User: The target is a flagellar protein from Paenibacillus. Its site spans helices, short strands and loops, and the binder is an 82-residue minibinder.

Target sequence: MSLNVVNCYRCGKIHIKNSYNMCPNCIKEVEQQYLKCTEYLRQNKQCTLQELSDATGVPVNVITKFIREGRISIRSNPNVVYHCEVCGTDIREGTICESCRARLAKEASHIQEDEKRRLAQQQQENNASYNIKDRLKDRLK

Starting binder: SEFIELFVEFLFYHESFDSEEEFRHDLAEFIREYGGSLEEYERAFRLLGRFVDEEKREYVEEMRRDFMYVFRYVMEERRRNQ

Computed backbone of the complex, before any changes:
């Protein structure tokens, strides 16, 4: 049998596979969450993230995901912030603050030096890693 | 390296997922699309473990176990589809 059914990754219900990986009801719910957040932000320029969440009924983690994905702009909402995943300081974009990003890059260079020695022994270029970076940048915008 | 940093940033994005199934799905798509050797992923988890506070070590190990499950699943999937 080749029925192409899957479980909705949001609610678990079985549905016919689609590009959203969600059942039709969850697709509608996410769209309504997005619309509620966008409208509230337009009307309430000074709101906080918690106020937005309370007013719309959309959980903070869902709103944060919308912001990180670029679906919701907070450019006009200076009091909307969320937290760096490492140190907890307030940020308005990405997943970690600039200080933690700098530290991550520093720690990665130690690991890169060890890999550089191993790659020289293997006599191969790592073109796949470069391609991954380019593709991932496009998805993280 | 750039791959290691990008994968670690992907793992931090995990905190935005509503469910374990959503995380596992996106992780599998990362592996399918970007490739990477097991050794590269292991280096990324070592970086993450050194980078985060000691209290988060168990959480990092849990993510590594989830990663290993998904990685093996994707590799077996590829073998069957050859």
């Amino acid at each position: 049998m080749s029925l192409n059914v899957v479980n909705c990754y949001r609610c678990g219900k079985i549905h016919i596979k689609n590009s959203y990986n969600m059942c039709p009801n969850c697709i509608k719910e996410v769209e309504q969450q997005y619309l509620k957040c966008t409208e509230y932000l337009r009307q309430n320029k000074q709101c906080t993230l918690q106020e937005l969440s309370d007013a719309t009924g959309v959980p903070v983690n869902v709103i944060t995901k919308f912001i990180r994905e670029g679906r919701i702009s907070i450019r006009s909402n200076p009091n909307v912030v969320y937290h760096c995943e490492v140190c907890g300081t307030d940020i308005r974009e990405g997943t970690i603050c600039e200080s933690c990003r700098a530290r991550l890059a520093k720690e990665a260079s130690h690991i890169q030096e060890d890999e550089k020695r191993r790659l020289a022994q293997q006599q191969q270029e790592n073109n796949a890693s470069y391609n991954i970076k380019d593709r991932l940048k496009d998805r993280l915008k | 390296s750039e791959f290691i940093e990008l994968f670690v940033e992907f793992l931090f994005y995990h905190e935005s997922f509503d469910s374990e199934e959503e995380f596992r799905h996106d992780l599998a798509e990362f592996i399918r699309e970007y490739g990477g050797s097991l050794e590269e992923y292991e280096r990324a988890f070592r970086l993450l473990g050194r980078f985060v506070d000691e209290e988060k070590r168990e959480y990092v190990e849990e993510m590594r176990r989830d990663f290993m499950y998904v990685f093996r699943y994707v590799m077996e999937e590829r073998r069957r589809n050859q």

How do they meet?

Expert: The structures and outcomes here are model predictions, so experiments could show something different. Binder helices 1 and 3 lie against the target helix carrying L104, with helix 1 also reaching the target loops around V86 and I96. Binder helix 2 sits by target Y9. This design is our initial reference, the running best on which each round is built and against which it is judged.

User: What does F12→V + L47→E do to the binder?

Expert: It brings a large predicted loss, with no reliable pose. In the reference, F12 rests on target E85, V86, T95 and I96, and L47 on target L104, E107, A108 and I111. Valine shrinks the first anchor, while glutamate probably suits the second patch poorly, putting an acid among nonpolar side chains and beside another acid.

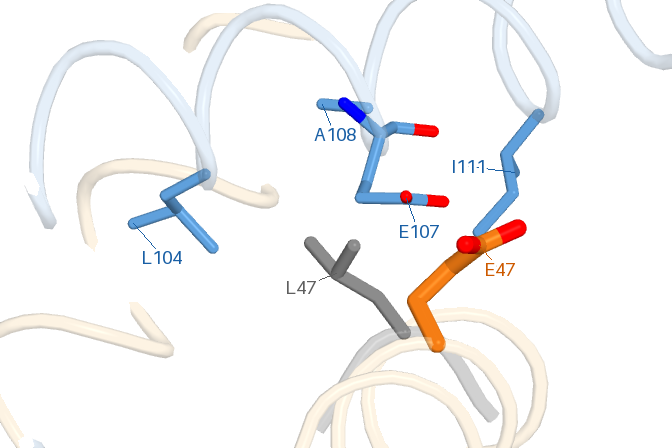
L47→E is overlaid on the reference pose near target L104, E107, A108 and I111, with the old side chain gray, the new one orange and target residues blue. These views use one predicted model apiece and draw its polar contacts as dashes; the text goes by what most predictions agree on, which may be fewer bonds.

User: And R43→H + L47→Y, both in helix 3?

Expert: Predicted binding is weaker. R43 originally lies against target I111 and E115. Histidine is shorter and mostly neutral, and tyrosine may be too bulky for the leucine's place, though the variant's pose is too uncertain to tell.

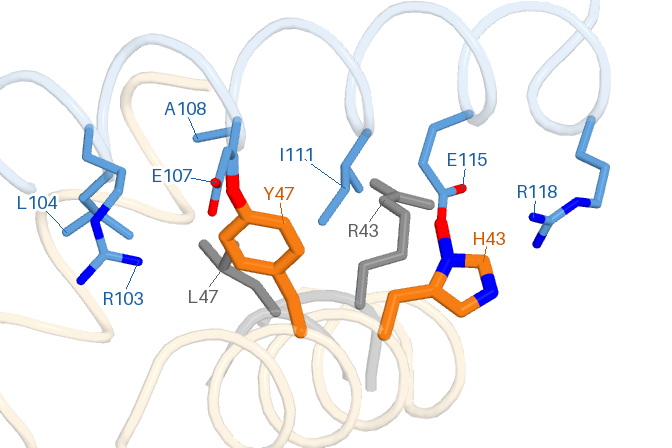
R43→H and L47→Y are shown with target L104, E107, I111 and E115.

User: What about E5→P + F12→V in helix 1?

Expert: The pair is predicted to be harmless but no better, so the reference stays. V12 keeps target E85 and T95 but loses V86 and I96, while position 5 moves from target A105 to L104 and A108. Since valine is tolerated here, L47→E may be the main problem in the first round.

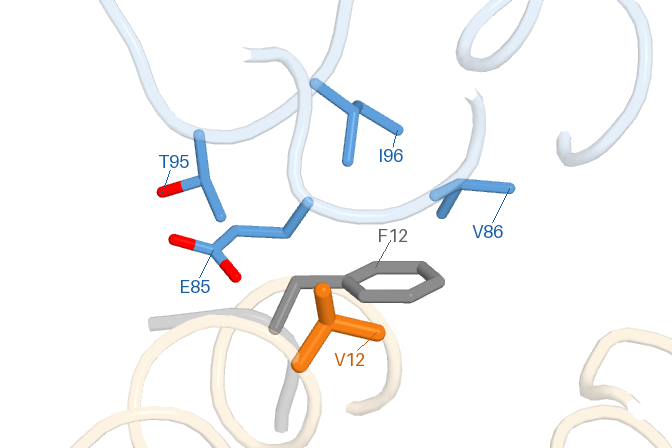
F12→V is shown with target E85, V86, T95 and I96.

User: How does E9→K + E40→K fare?

Expert: Predicted affinity decreases, and the binder cannot be placed with confidence. E9 forms a salt bridge with target R101, which lysine would be expected to repel. E40, in helix 3, has no lasting target contact to lose.

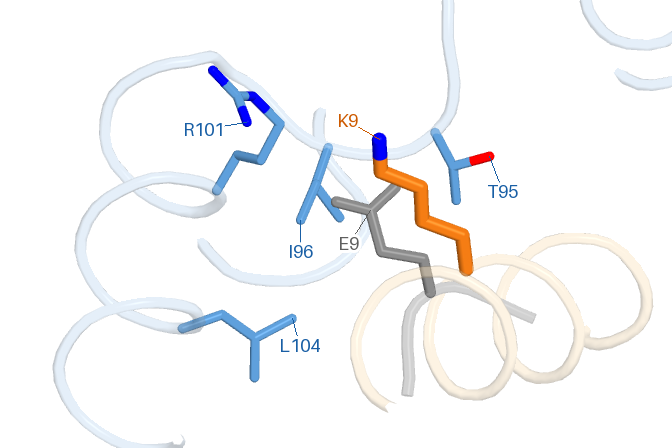
E9→K is shown with target I96, R101 and L104.

User: What happens with the loop edits E2→N + S16→D?

Expert: They give a predicted gain and enter the reference. N2 hydrogen-bonds to target Q112 and the backbone of A108, and binder I4 now meets target A108 and I111. Unlike glutamate, asparagine can donate hydrogen bonds through its side chain. That plausibly outweighs the change at position 16, which gives up a hydrogen bond to target R68 and puts an acid near target E85.

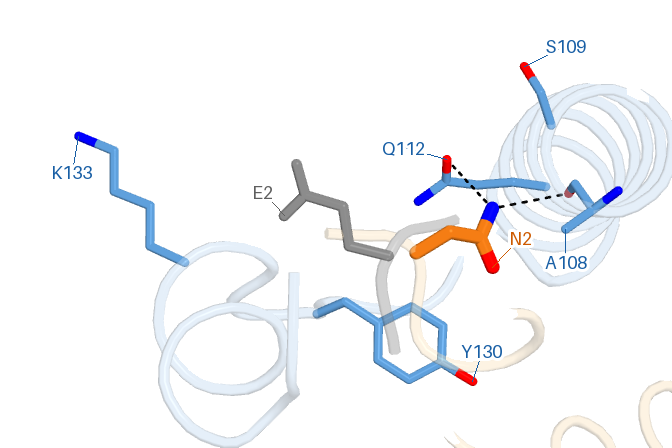
E2→N is shown with target A108, S109 and Q112.

User: And F12→N + R43→Q?

Expert: This is a far poorer predicted binder, with no dependable pose. Polar asparagine probably cannot cover target V86 and I96 as the phenyl ring does, and neutral glutamine cannot keep the salt bridge R43 now makes with target E115.

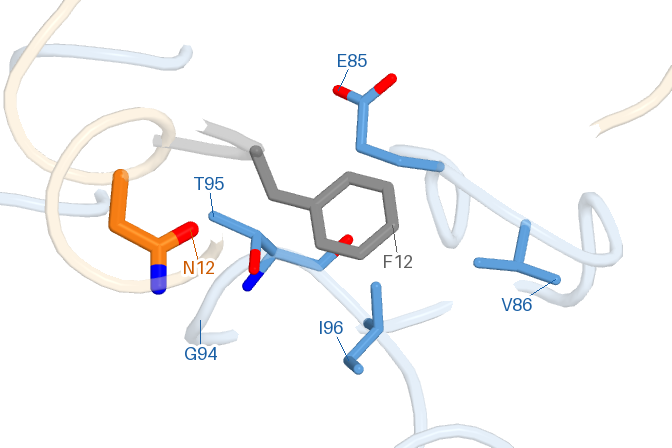
F12→N is overlaid on the reference pose near target E85, V86, T95 and I96.

User: What comes of L47→G + R50→Y?

Expert: Predicted affinity decreases sharply, and the placement is uncertain. Glycine removes the side chain lying between target L104 and I111 and may loosen helix 3. Tyrosine lacks the charge that pairs R50 with target E107.

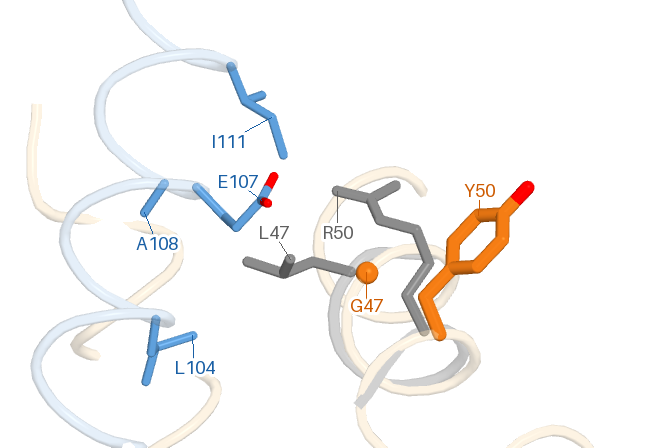
L47→G and R50→Y are overlaid on the reference pose near target L104, E107, A108 and I111.

User: How about S1→Q + V8→R?

Expert: The pair is predicted to be very harmful, leaving no trustworthy pose. In the reference, S1 hydrogen-bonds to the backbone of target K141, and V8 touches target L104. Pressing a long, charged arginine against that leucine is a likely cost.

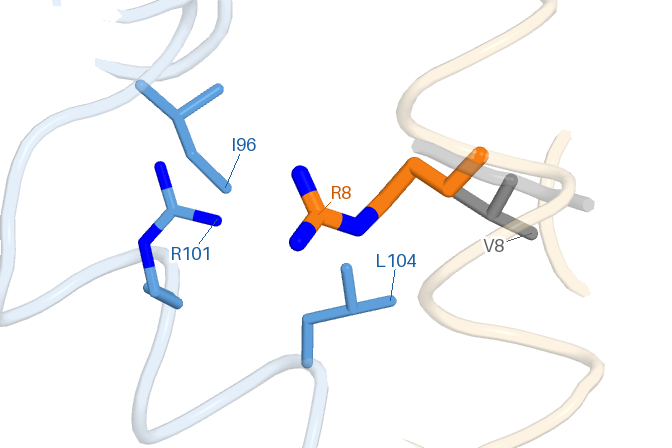
V8→R is overlaid on the reference pose near target I96, R101 and L104.

User: What does E21→Y + H25→Y do in helix 2?

Expert: Predicted binding is stronger, and both edits carry forward. E21 only grazes target Y9, whereas Y21 lies on target C11 and G12. Y25 loses the histidine's hydrogen bond to target Y9 but rests against that ring and target N21, while binder D26 picks up a hydrogen bond to Y9. The broad tyrosine rings seem to cover this surface more fully.

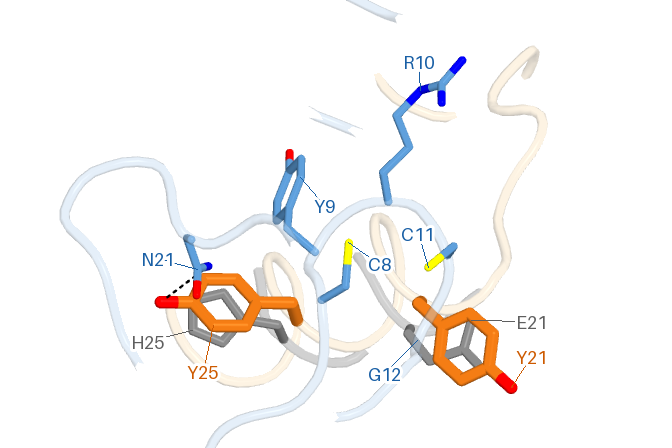
E21→Y and H25→Y are shown with target Y9, C11, G12 and N21.

User: And E39→R + V52→I?

Expert: This is a better predicted binder and becomes the reference. In helix 3, E39 pairs with target R118 but sits near the like-charged E115. R39 reverses this, bridging to E115 and lying along R118 despite their shared charge, which may be the better trade. Loop position 52 has no persistent target contact before or after.

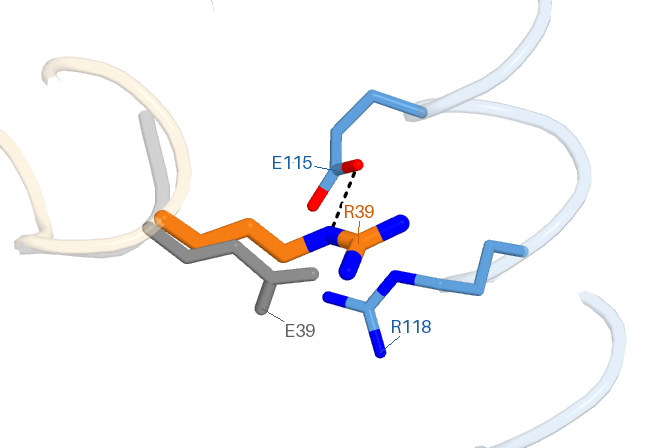
E39→R is shown with target E115 and R118.

User: What about N2→K + E22→Y?

Expert: Predicted binding is much weaker. K2 loses the asparagine's hydrogen bonds to target A108 and Q112. Y22, in helix 2, keeps the backbone hydrogen bond with target Y9 and touches target R10 and K65, but the salt bridge to K65 is gone. The added packing apparently does not repay these polar losses.

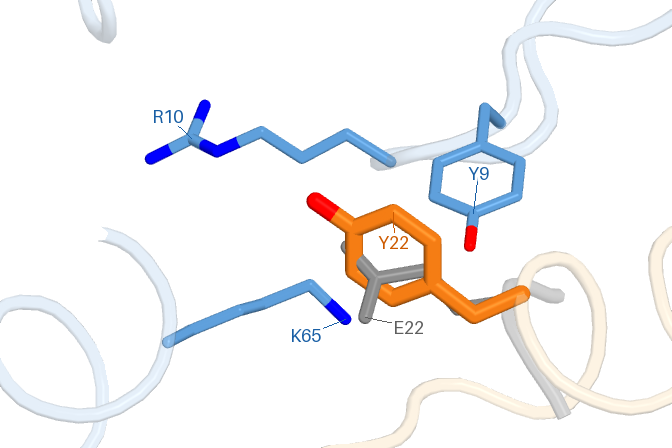
E22→Y is shown with target Y9, R10 and K65.

User: How does D16→T + F17→S compare?

Expert: Predicted affinity is about unchanged, and neither loop edit is kept. T16 removes an acid near target E85 and hydrogen-bonds to target R68. Lost hydrogen bonds, from position 16 to target N61 and from binder N2 to target Q112, may offset this. Neither F17 nor S17 holds a target contact.

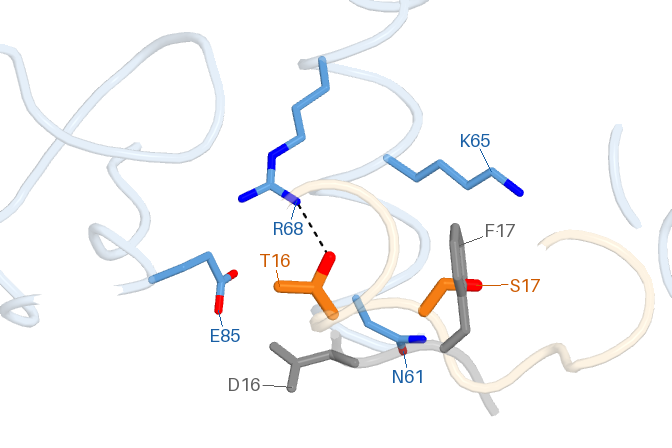
D16→T and F17→S are shown with target N61, K65, R68 and E85.

User: And S19→A + L47→M?

Expert: The result is a large predicted loss. Alanine lacks a hydroxyl, and the loop's hydrogen bond to the backbone of target R10 disappears. M47 keeps target L104, E107 and A108 but misses I111, suggesting that leucine's branched shape matters.

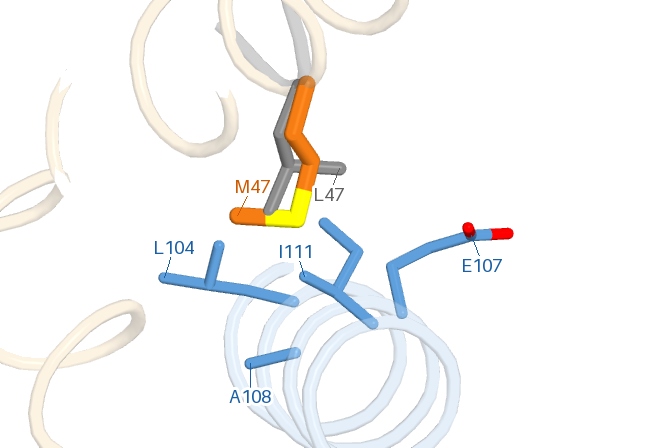
L47→M is shown with target L104, E107, A108 and I111.

User: What follows from R50→F + F51→Y in helix 3?

Expert: Predicted affinity decreases greatly. F50 gives up the salt bridge to target E107 and finds no steady partner. Y51 retains target V86 and L104 but loses R103 and E107, perhaps because its hydroxyl fits poorly. New contacts elsewhere, including a salt bridge from binder D18 to target K65, do not compensate.

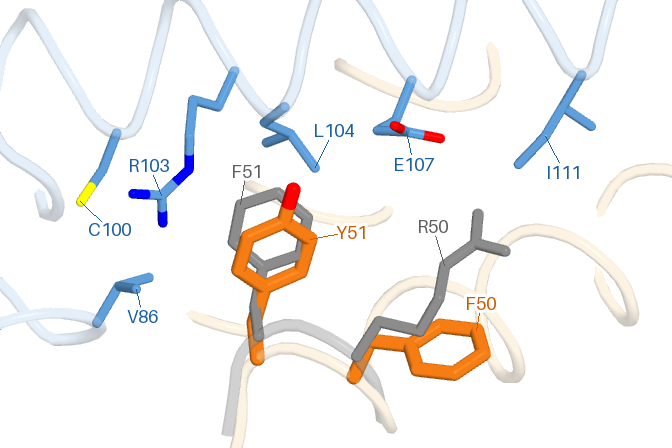
R50→F and F51→Y are shown with target V86, R103, L104 and E107.

User: How about E5→D + D18→S?

Expert: Together they are predicted to be harmful. The shorter D5 stays on target L104 and trades A105 for A108, while loop position 18 loses a faint touch on target N61. Binder N2 also loses its hydrogen bonds to target A108 and Q112, so the cost may be indirect.

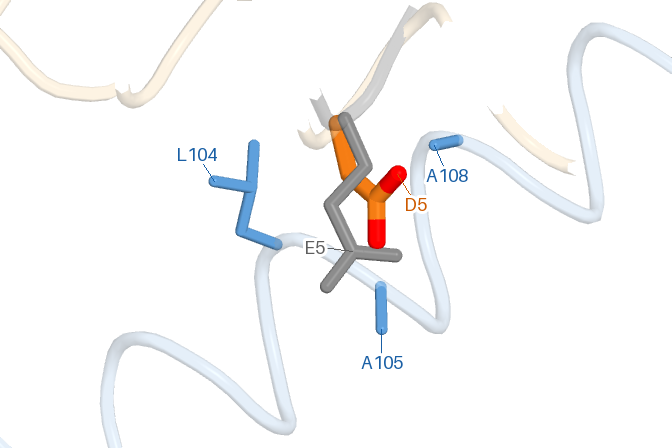
E5→D is shown with target L104, A105 and A108.

User: And D18→E + F51→M?

Expert: Predicted affinity increases, so both join the reference. M51 keeps target V86, R103 and L104 while leaving E107, and binder R50 gains a backbone hydrogen bond with target R103. Flexible methionine may settle here more easily than a ring. E18, like D18, only brushes target N61.

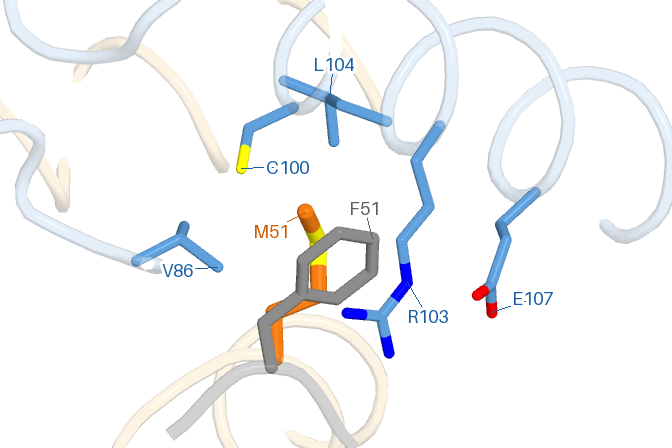
F51→M is shown with target V86, R103, L104 and E107.

User: What does E22→Y + L47→M give?

Expert: It gives a poorer predicted binder, in a shifted pose. Y22 lies on target N7, C8 and Y9, without the salt bridge to K65 or the backbone bond to Y9. M47 again misses target I111. Both edits appear in earlier losses, but neither is seen alone.

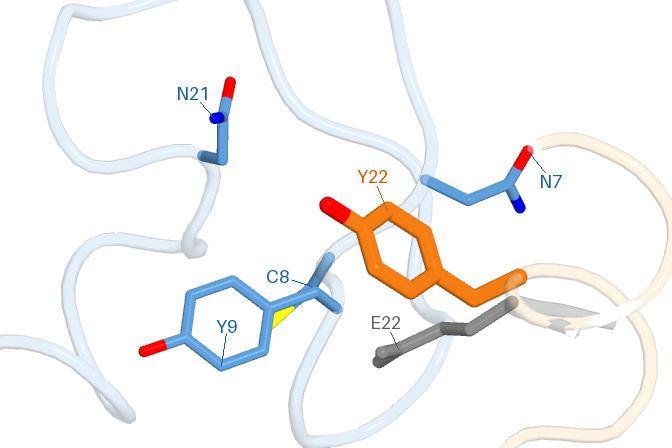
E22→Y is shown near target N7, C8 and Y9, with the old binder overlaid on the new pose.

User: What about V8→Y + E22→V?

Expert: The predicted loss is large. Y8 still touches target L104 and V22 touches target Y9, but the glutamate's salt bridge and backbone bond vanish. The binder shifts, possibly to accommodate the bulkier Y8, and its S19 and Y21 lose their links to target R10 and C11, respectively.

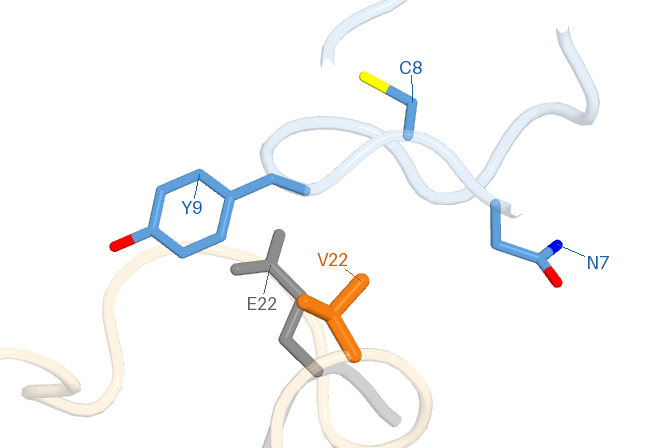
E22→V is shown near target N7, C8 and Y9, with the old binder overlaid on the new pose.

User: And E9→M + D53→R?

Expert: The pair is predicted to be helpful and is kept. M9 exchanges the salt bridge with target R101 for packing against I96, R101 and L104, where a flexible nonpolar chain plausibly fits well. D53 hardly reaches target V86, but R53 lies on target E85 and V86 and makes a backbone-to-backbone hydrogen bond with E85, as its loop neighbour K56 loses one to that backbone. Either edit could carry the gain.

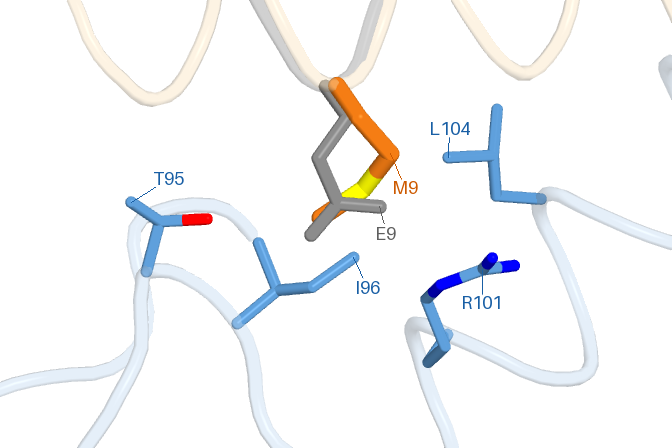
E9→M is shown with target T95, I96, R101 and L104.

User: Which design is best overall?

Expert: The current reference is, and it is a far better predicted binder than the start, with a confidently modelled interface. It carries E2→N + E9→M + S16→D + D18→E + E21→Y + H25→Y + E39→R + F51→M + V52→I + D53→R.

Final binder: SNFIELFVMFLFYHEDFESEYEFRYDLAEFIREYGGSLREYERAFRLLGRMIREEKREYVEEMRRDFMYVFRYVMEERRRNQ

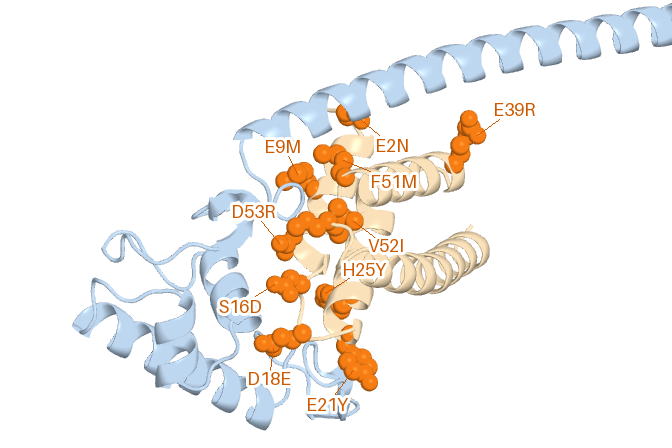
The final complex is shown with the target pale blue, the binder pale orange and side chains that differ from the start as orange spheres.

User: What does this target want from a binder?

Expert: The edits come in pairs, so preferences at single positions are inferences. The predictions favor a nonpolar centre over target V86, I96, L104 and I111: a small valine at binder position 8, methionines at 9 and 51, leucine at 47, and phenylalanine at 12, where valine can be tolerated.

Around it they favor asparagine at binder position 2 for hydrogen bonds, tyrosines at 21 and 25 by the target's Y9 region, and binder S19 and R53 linked to the target backbone. The favored charge pairs join binder E22 to target K65, binder R39 and R43 to target E115, and binder R50 to target E107.

They weigh against replacing binder L47, even with methionine, against bulk at position 8 or a small polar residue at 12, against lysine facing target R101, and against trading the salt bridges of binder E22 and R50 for uncharged side chains.